# Shaping a minibinder for a bacterial response regulator

The target is a response regulator from a bacterial two-component system, or possibly one domain of it. Its binding site spans helices and loops, mixing hydrophobic side chains with charged ones.

Target sequence: MKKILIVEDHMDIRKLLKMTLEFDDFEIHEAATGDAGWALARELQPDIVLLDVMMPGTLNGLDVCRRIKSDPGMRHTKVVMLTARVQSDDRAAGFVAGADDYLMKPFSTLQVLETIYRMEAAS

Starting minibinder, 76 residues: SSEEEEAAELYVRLKAFVKNMKPKTRKERIEKKVFQRLLEEIKDVLSEIKESDDEEEREELIREAQGKQALIILYL

Folding the sequences together gives this model.
Amino acid sequence: MKKILIVEDHMDIRKLLKMTLEFDDFEIHEAATGDAGWALARELQPDIVLLDVMMPGTLNGLDVCRRIKSDPGMRHTKVVMLTARVQSDDRAAGFVAGADDYLMKPFSTLQVLETIYRMEAAS
Amino acid sequence: SSEEEEAAELYVRLKAFVKNMKPKTRKERIEKKVFQRLLEEIKDVLSEIKESDDEEEREELIREAQGKQALIILYL
Repeated sequence: MKKILIVEDHMDIRKLLKMTLEFDDFEIHEAATGDAGWALARELQPDIVLLDVMMPGTLNGLDVCRRIKSDPGMRHTKVVMLTARVQSDDRAAGFVAGADDYLMKPFSTLQVLETIYRMEAAS
Repeated sequence: SSEEEEAAELYVRLKAFVKNMKPKTRKERIEKKVFQRLLEEIKDVLSEIKESDDEEEREELIREAQGKQALIILYL
């Protein structure tokens, strides 16, 4: 059973993602901040992380992505960034941080499922 | 309030829209089910608004209903 960690500060978006993914056999975990997301990632060593770029607190999504991709225990982990715009700096920064893919907000439930299945197939 | 009335009217329109969705793939069936669950939550929130006599609580519940409705509209 694949472990998915959702790191998103907006509660309604986090709920939408959880509802979308509950119809498949996933172990779903949630965090509302970058700091909590990093702590859970270390604990769970998840297979897939859905990670908001812009979050309040000490760690933003790019910080968390860099930490995950630098951790030898999480080489298998796929990171999908959730971004508000194609304004282009976010994608370039995510590429440098090592993100595996992106979902642009607003994203449909169909886009979420397609992305997750692609990440699952690649792992 | 007029915001409560607007939320109730929007709920009826969203319920009709979702009822008439005709999914053809597994992903599309999941999408319809997600929206059906959100509609049930919106229905419950609207019911709580009707039962509440605290204006501050009513305002919070209205915002909650609006937020859930926006998920259906914005993320379609």

All structures and effects on binding described here come from computation rather than measurement. Each candidate mutates the parent sequence, meaning the best binder so far, and is compared with it. Mutations carry forward only when a candidate becomes the new parent.

## Candidate 1

Binder K68, on helix 3, lies near the like-charged target K15, while binder L74 rests on target P106. What does K68->L/L74->F do?

The pair is predicted to boost binding greatly, giving a new parent sequence. L68 packs against target K15, while F74 only grazes P106. Relief of charge repulsion is a plausible reason, though neither mutation is tested alone.

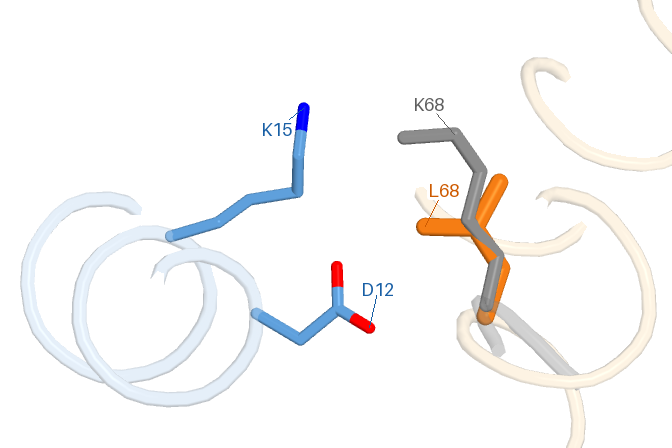
K68->L near target D12 and K15, with the old side chain gray, the new one orange and target residues blue. Only one of the repeated predictions is pictured each time, with dashes for its possible hydrogen bonds; the description keeps to bonds found in a majority of the models.

## Candidate 2

On binder helix 2, E31 lies against target T109 and L110, and K33 against target F23. How does E31->Y/K33->I fare?

It is predicted to diminish binding sharply. The binder cannot be placed reliably, so there are no contacts to show which mutation is responsible.

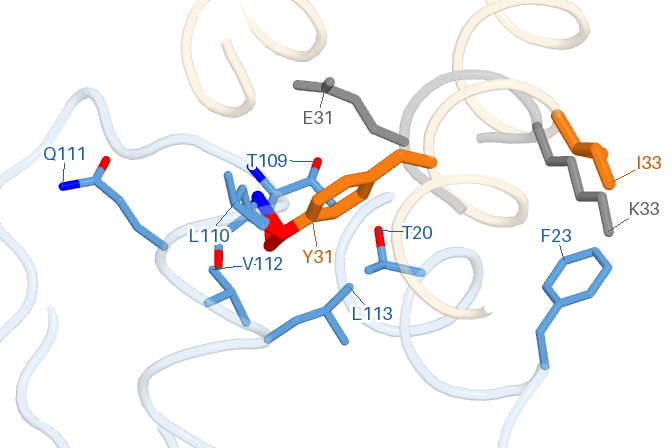
E31->Y/K33->I among target residues including F23, T109 and L110.

## Candidate 3

Binder G67 brushes target D12, and Y75, in the binder's terminal loop, contacts target I13, L16, P106 and F107. What follows from G67->E/Y75->H?

Predicted binding is about the same, and the parent stays. E67 sits near the like-charged target D12. H75 touches target L16, S108 and T109, hydrogen bonding to the T109 backbone, while packing against target T20 and K15 is lost elsewhere. Gains and losses may cancel.

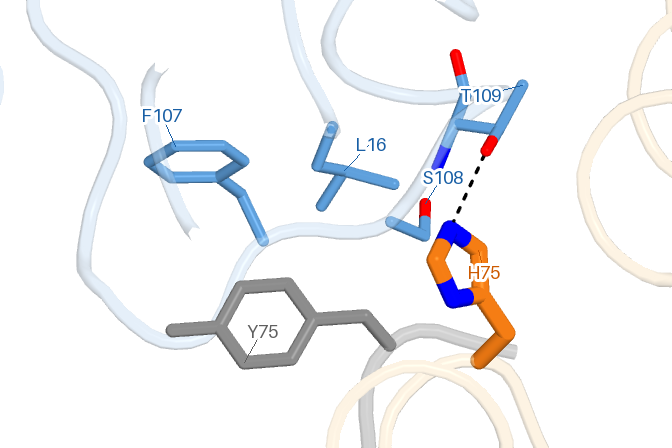
Y75->H near target L16, F107, S108 and T109, with the old binder laid onto the new pose.

## Candidate 4

The binder's last residue, L76, only skims target S108. Does L76->I matter?

Modelled binding hardly moves, and the mutation is not kept. I76 makes no lasting target contact, which suggests that neither hydrophobic side chain contributes much to the interface.

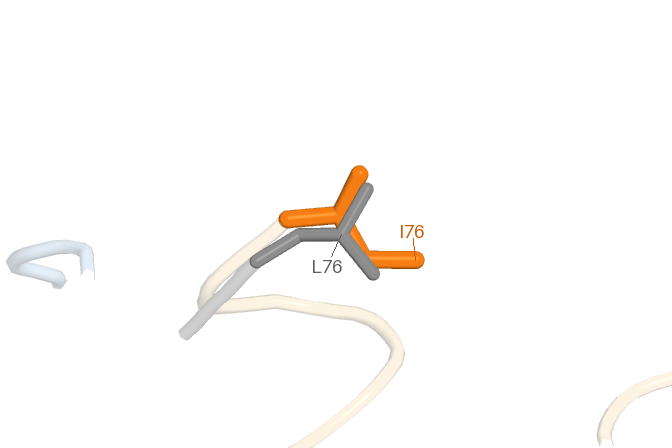
L76->I, with no target residue close enough to draw.

## Candidate 5

Binder K27 lies along target L113, E114 and Y117, forming a salt bridge with E114. Farther along helix 2, binder E41 pairs with target K15. What comes of K27->E/E41->Y?

Together they are predicted to diminish binding. E27 retains target L113 and Y117, and Y41 rests on target K15, but both salt bridges disappear, and binder L68 and Y75 shift their contacts. Lost charge pairing may be the cost, although this candidate cannot separate the two positions.

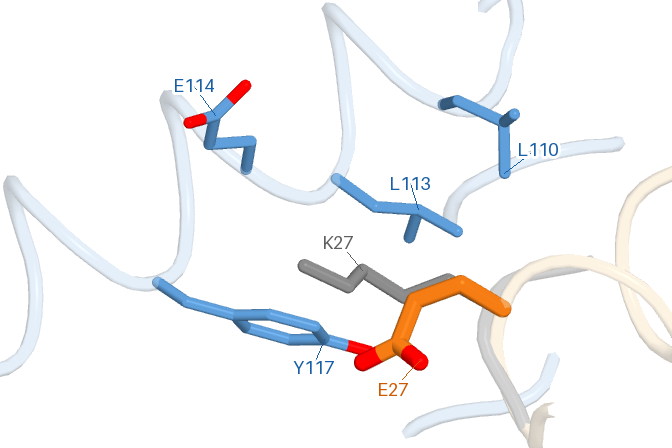
K27->E beside target L110, L113, E114 and Y117.

## Candidate 6

Binder K33 leans on the ring of target F23. What is the effect of K33->Y?

This mutation is predicted to diminish binding greatly. Y33 still meets F23, but binder E28 and E31 lose target L110, which binder K27 picks up, and binder L68 loses target K15. The bulky ring may nudge the binder out of a position that flexible lysine allows.

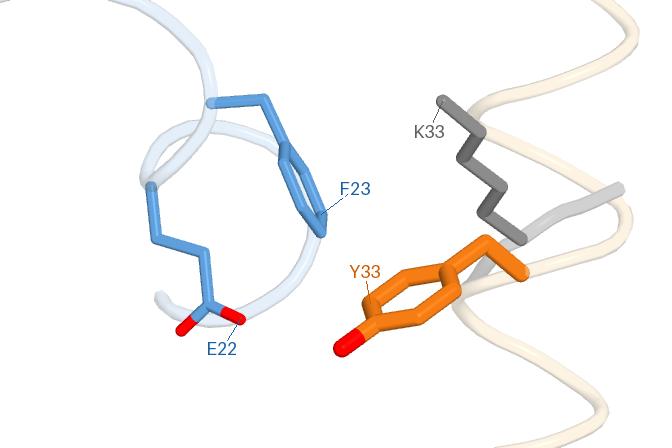
K33->Y beside target E22 and F23.

## Candidate 7

Binder E41 forms a salt bridge with target K15. What happens with E41->V?

Valine is predicted to diminish binding. It makes only glancing contact with target K15 and M19, while binder L68 leaves K15 and binder Y75 shifts toward target S108. A short, neutral side chain cannot replace the charge pair, which probably accounts for the decline.

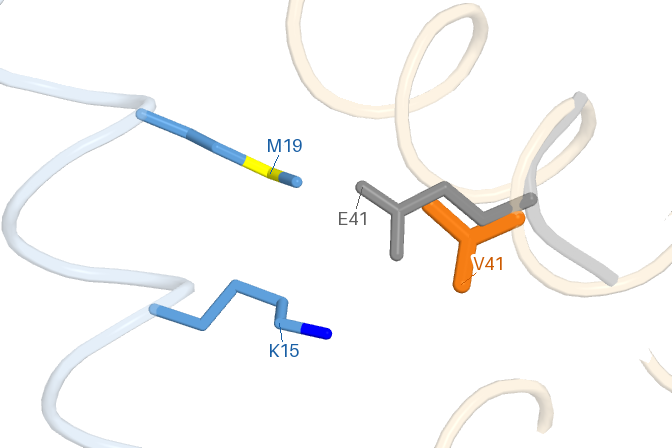
E41->V near target K15 and M19.

## Candidate 8

Binder R37 stretches across target M19 and F23 and forms a salt bridge with target E22. How does R37->Y compare?

It is predicted to diminish binding by a wide margin. Y37 preserves the packing but loses the salt bridge, and binder L68 slips off target K15. Arginine seems to suit this spot because it offers both a hydrocarbon stem and a positive tip.

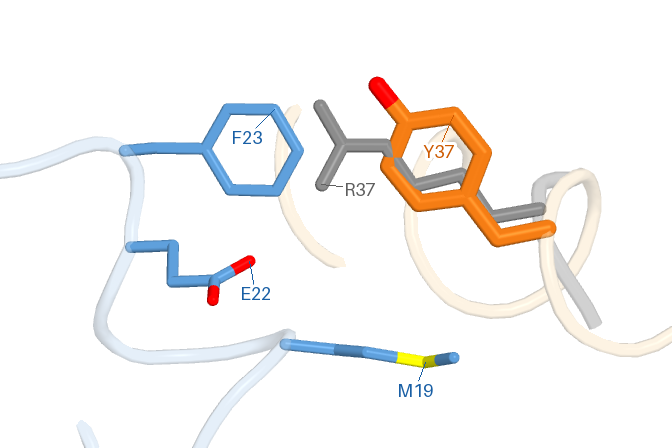
R37->Y beside target M19, E22 and F23.

## Candidate 9

The ring of binder Y75 sits against target I13, L16, P106 and F107. What does Y75->R change?

Binding is predicted to stay roughly level, so the parent is retained. R75 merely brushes target L110, and binder E28, V34 and L68 also lose packing. The contacts do not explain why these losses cost so little.

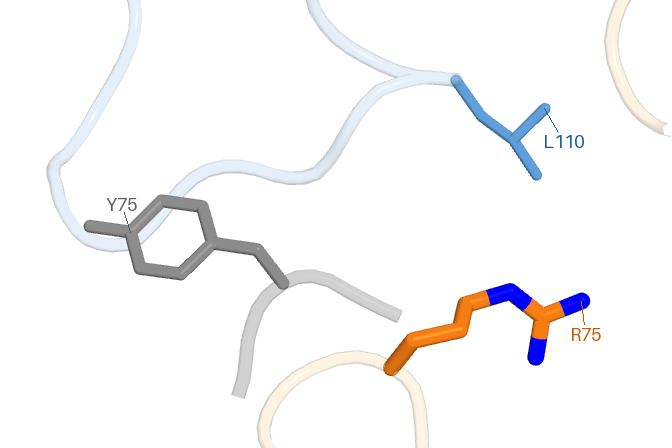
Y75->R near target L110, with the old binder laid onto the new pose.

## Candidate 10

Binder K27 reaches target L113 and Y117 and pairs with target E114. Where does K27->D lead?

Aspartate is predicted to diminish binding. Of those partners it keeps only L113, and binder V34 loses target T20. The side chain is probably too short to cover Y117, which may matter more than its reversed charge.

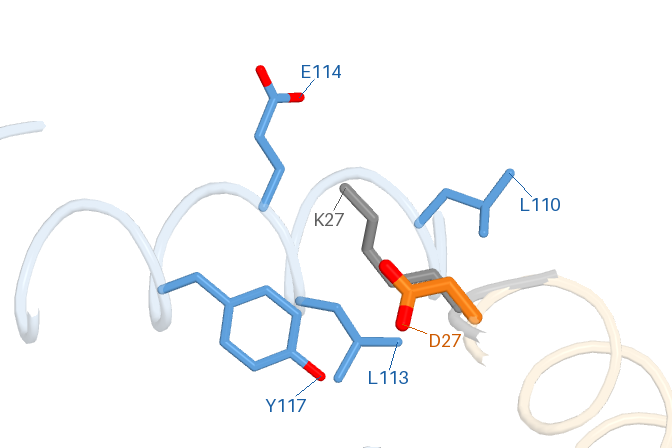
K27->D with target L110, L113, E114 and Y117.

## Candidate 11

Binder L38, on helix 2, presses against target M19. What results from L38->Q?

The change is predicted to diminish binding severely, and no dependable bound arrangement emerges. A likely reason is that glutamine's polar amide would have to shed water to lie against the hydrophobic methionine, with little in return.

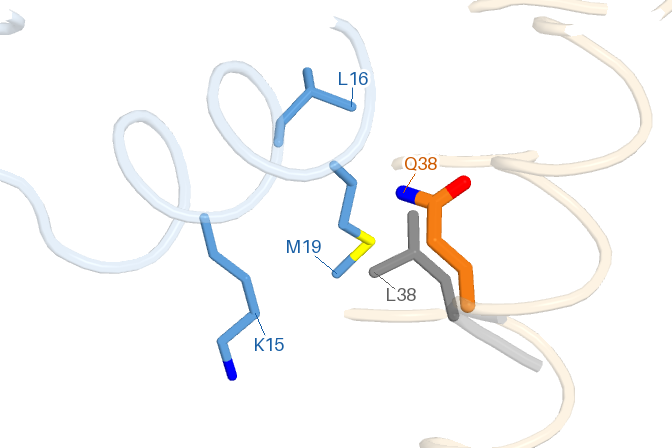
L38->Q near target K15, L16 and M19.

## Candidate 12

Binder R26 forms a salt bridge with target D24 and hydrogen bonds to target Y117 and the F23 backbone. How does the design respond to R26->I?

Isoleucine is predicted to diminish binding greatly, leaving the binder's placement uncertain. It can supply neither the charge nor the hydrogen bonds, so this end of helix 2 probably loses an anchor.

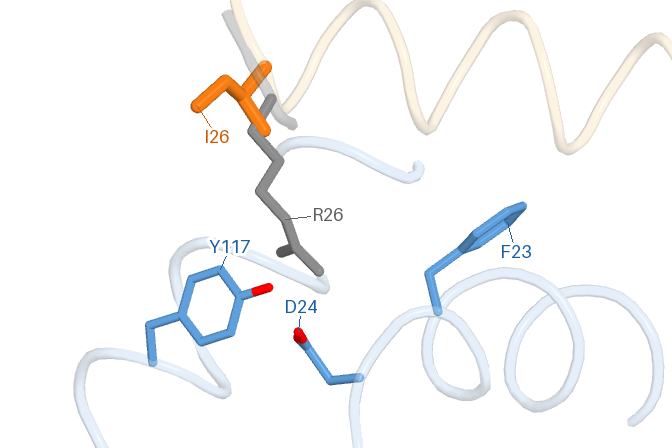
R26->I near target F23, D24 and Y117.

## Candidate 13

Binder D54 lies in a loop without any persistent target contact. What does D54->S do?

Predicted binding is essentially unchanged, and the parent remains. S54 also stays clear of the target, presumably too far away for the lost charge to matter.

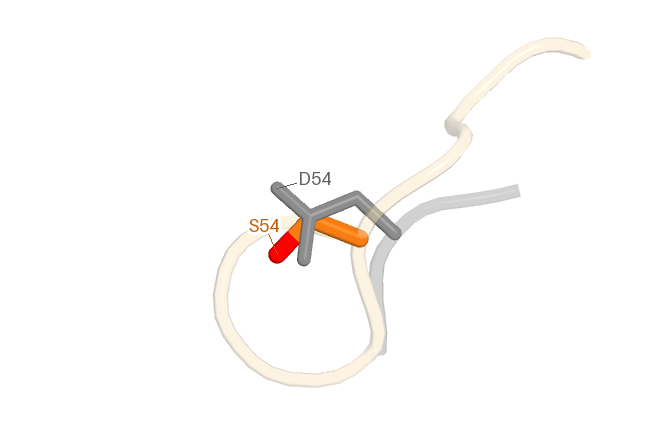
D54->S, with no target residue near enough to show.

## Candidate 14

Binder E31 rests against target T109 and L110. What follows when E31->R reverses its charge?

Arginine is predicted to boost binding greatly and joins the parent sequence. R31 touches the same target residues, so the contacts alone do not explain the gain. One possibility is that a positive charge better suits this acidic target, whose E114 lies a helical turn from L110.

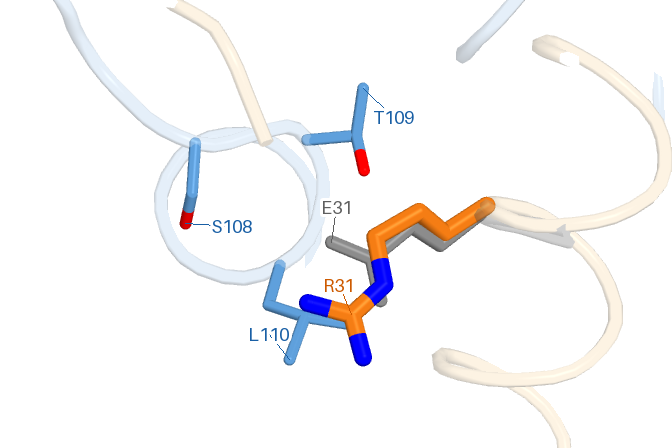
E31->R beside target S108, T109 and L110.

## Candidate 15

Binder R26 makes polar contacts with target F23, D24 and Y117, while binder L71 lies against target D12 and L16. How does R26->F/L71->M perform?

The combination is predicted to diminish binding steeply, with no trustworthy model of the complex. Given the result of R26->I, losing arginine is the likelier cause, but the effect of M71 is not isolated.

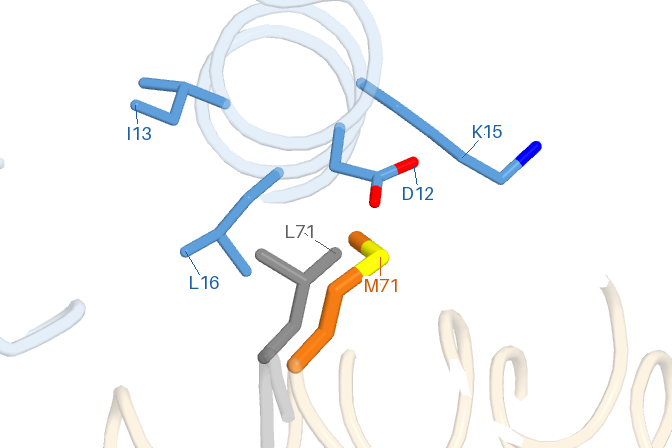
L71->M near target D12, I13, K15 and L16.

## Candidate 16

Binder K27 runs alongside target L113 and Y117, its charge paired with target E114. What does K27->Y bring?

Tyrosine is predicted to diminish binding greatly. Y27 contacts target L110, L113, E114 and Y117 without a salt bridge. Meanwhile binder R26 loses its hydrogen bond to target F23, and binder R31 and V34 lose target L110 and T20, respectively. The ring may gain its own contacts by displacing its neighbors.

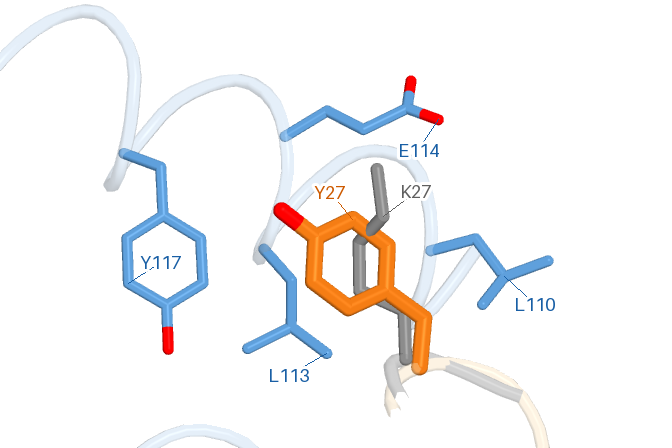
K27->Y among target L110, L113, E114 and Y117.

## Candidate 17

At the binder's tip, L76 now lightly touches target S108 and T109. What is the outcome of L76->N?

Asparagine is predicted to boost binding and is carried forward. N76 only grazes S108, so no new contact explains the result. A polar side chain may simply suit a chain end that is little buried.

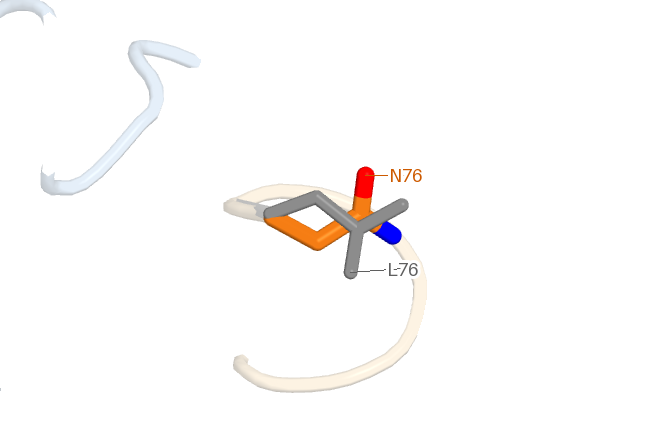
L76->N, with no target residue within drawing range.

## Candidate 18

Binder K27 contacts target L113, E114 and Y117, and binder Y75 covers target I13, L16, P106 and F107. What happens with K27->R/Y75->I?

This candidate is predicted to diminish binding sharply. R27 keeps lysine's contacts, including the salt bridge. I75 retains target L16 and F107 and gains a backbone hydrogen bond with target S108, but loses I13 and P106. Because Y75->R gives up that packing harmlessly, the contacts offer no clear explanation, and either mutation could be responsible.

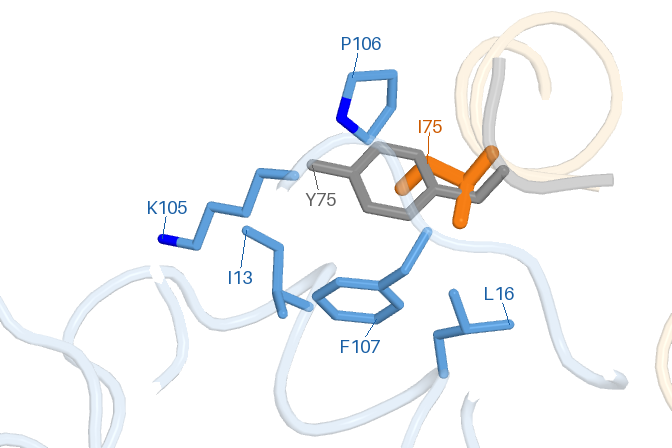
Y75->I near target I13, L16, K105, P106 and F107.

## Candidate 19

Binder K27 still packs along target L113 and Y117 and pairs with target E114. What does K27->E do alone?

Predicted binding holds about steady, and lysine stays. E27 loses E114 but, unlike aspartate, reaches both L113 and Y117, suggesting that length matters more than charge. This also points to E41->Y as the liability in candidate 5, although the parent sequence differs.

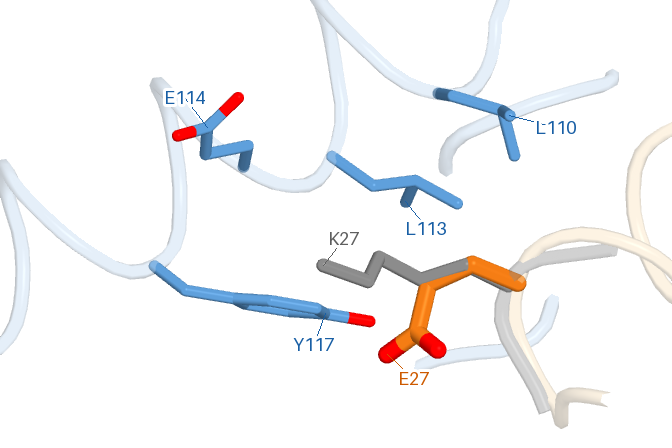
K27->E alongside target L110, L113, E114 and Y117.

## What this target wants from a binder

The best design is candidate 17, which carries E31->R/K68->L/L74->F/L76->N. Together these mutations are predicted to boost binding greatly over the start, and the interface is modelled with confidence.

Final sequence: SSEEEEAAELYVRLKAFVKNMKPKTRKERIRKKVFQRLLEEIKDVLSEIKESDDEEEREELIREAQGLQALIIFYN

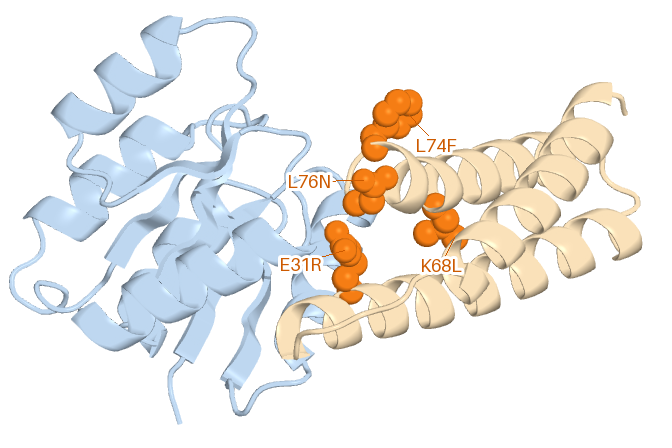
The final complex, with the target pale blue, the binder pale orange and side chains that differ from the start as orange spheres.

The predictions favor a binder whose helix 2 combines hydrophobic packing with matched charges. Binder I30, V34 and L38 cover target M19, T20, F23 and L113. Around them, binder R26, R37 and E41 pair with target D24, E22 and K15, respectively. Arginine is preferred to glutamate at binder position 31, and long, flexible side chains suit positions 27 and 33.

On helix 3, the predictions favor L68 and F74 as a pair, lying against target K15 and P106. Binder position 75 tolerates some changes despite its broad contact, and position 76 does better with polar asparagine than with leucine.

The modelled results argue against removing the charges at binder positions 26, 37 and 41, making 38 polar, shortening 27 to aspartate, or placing tyrosine at 27 or 33.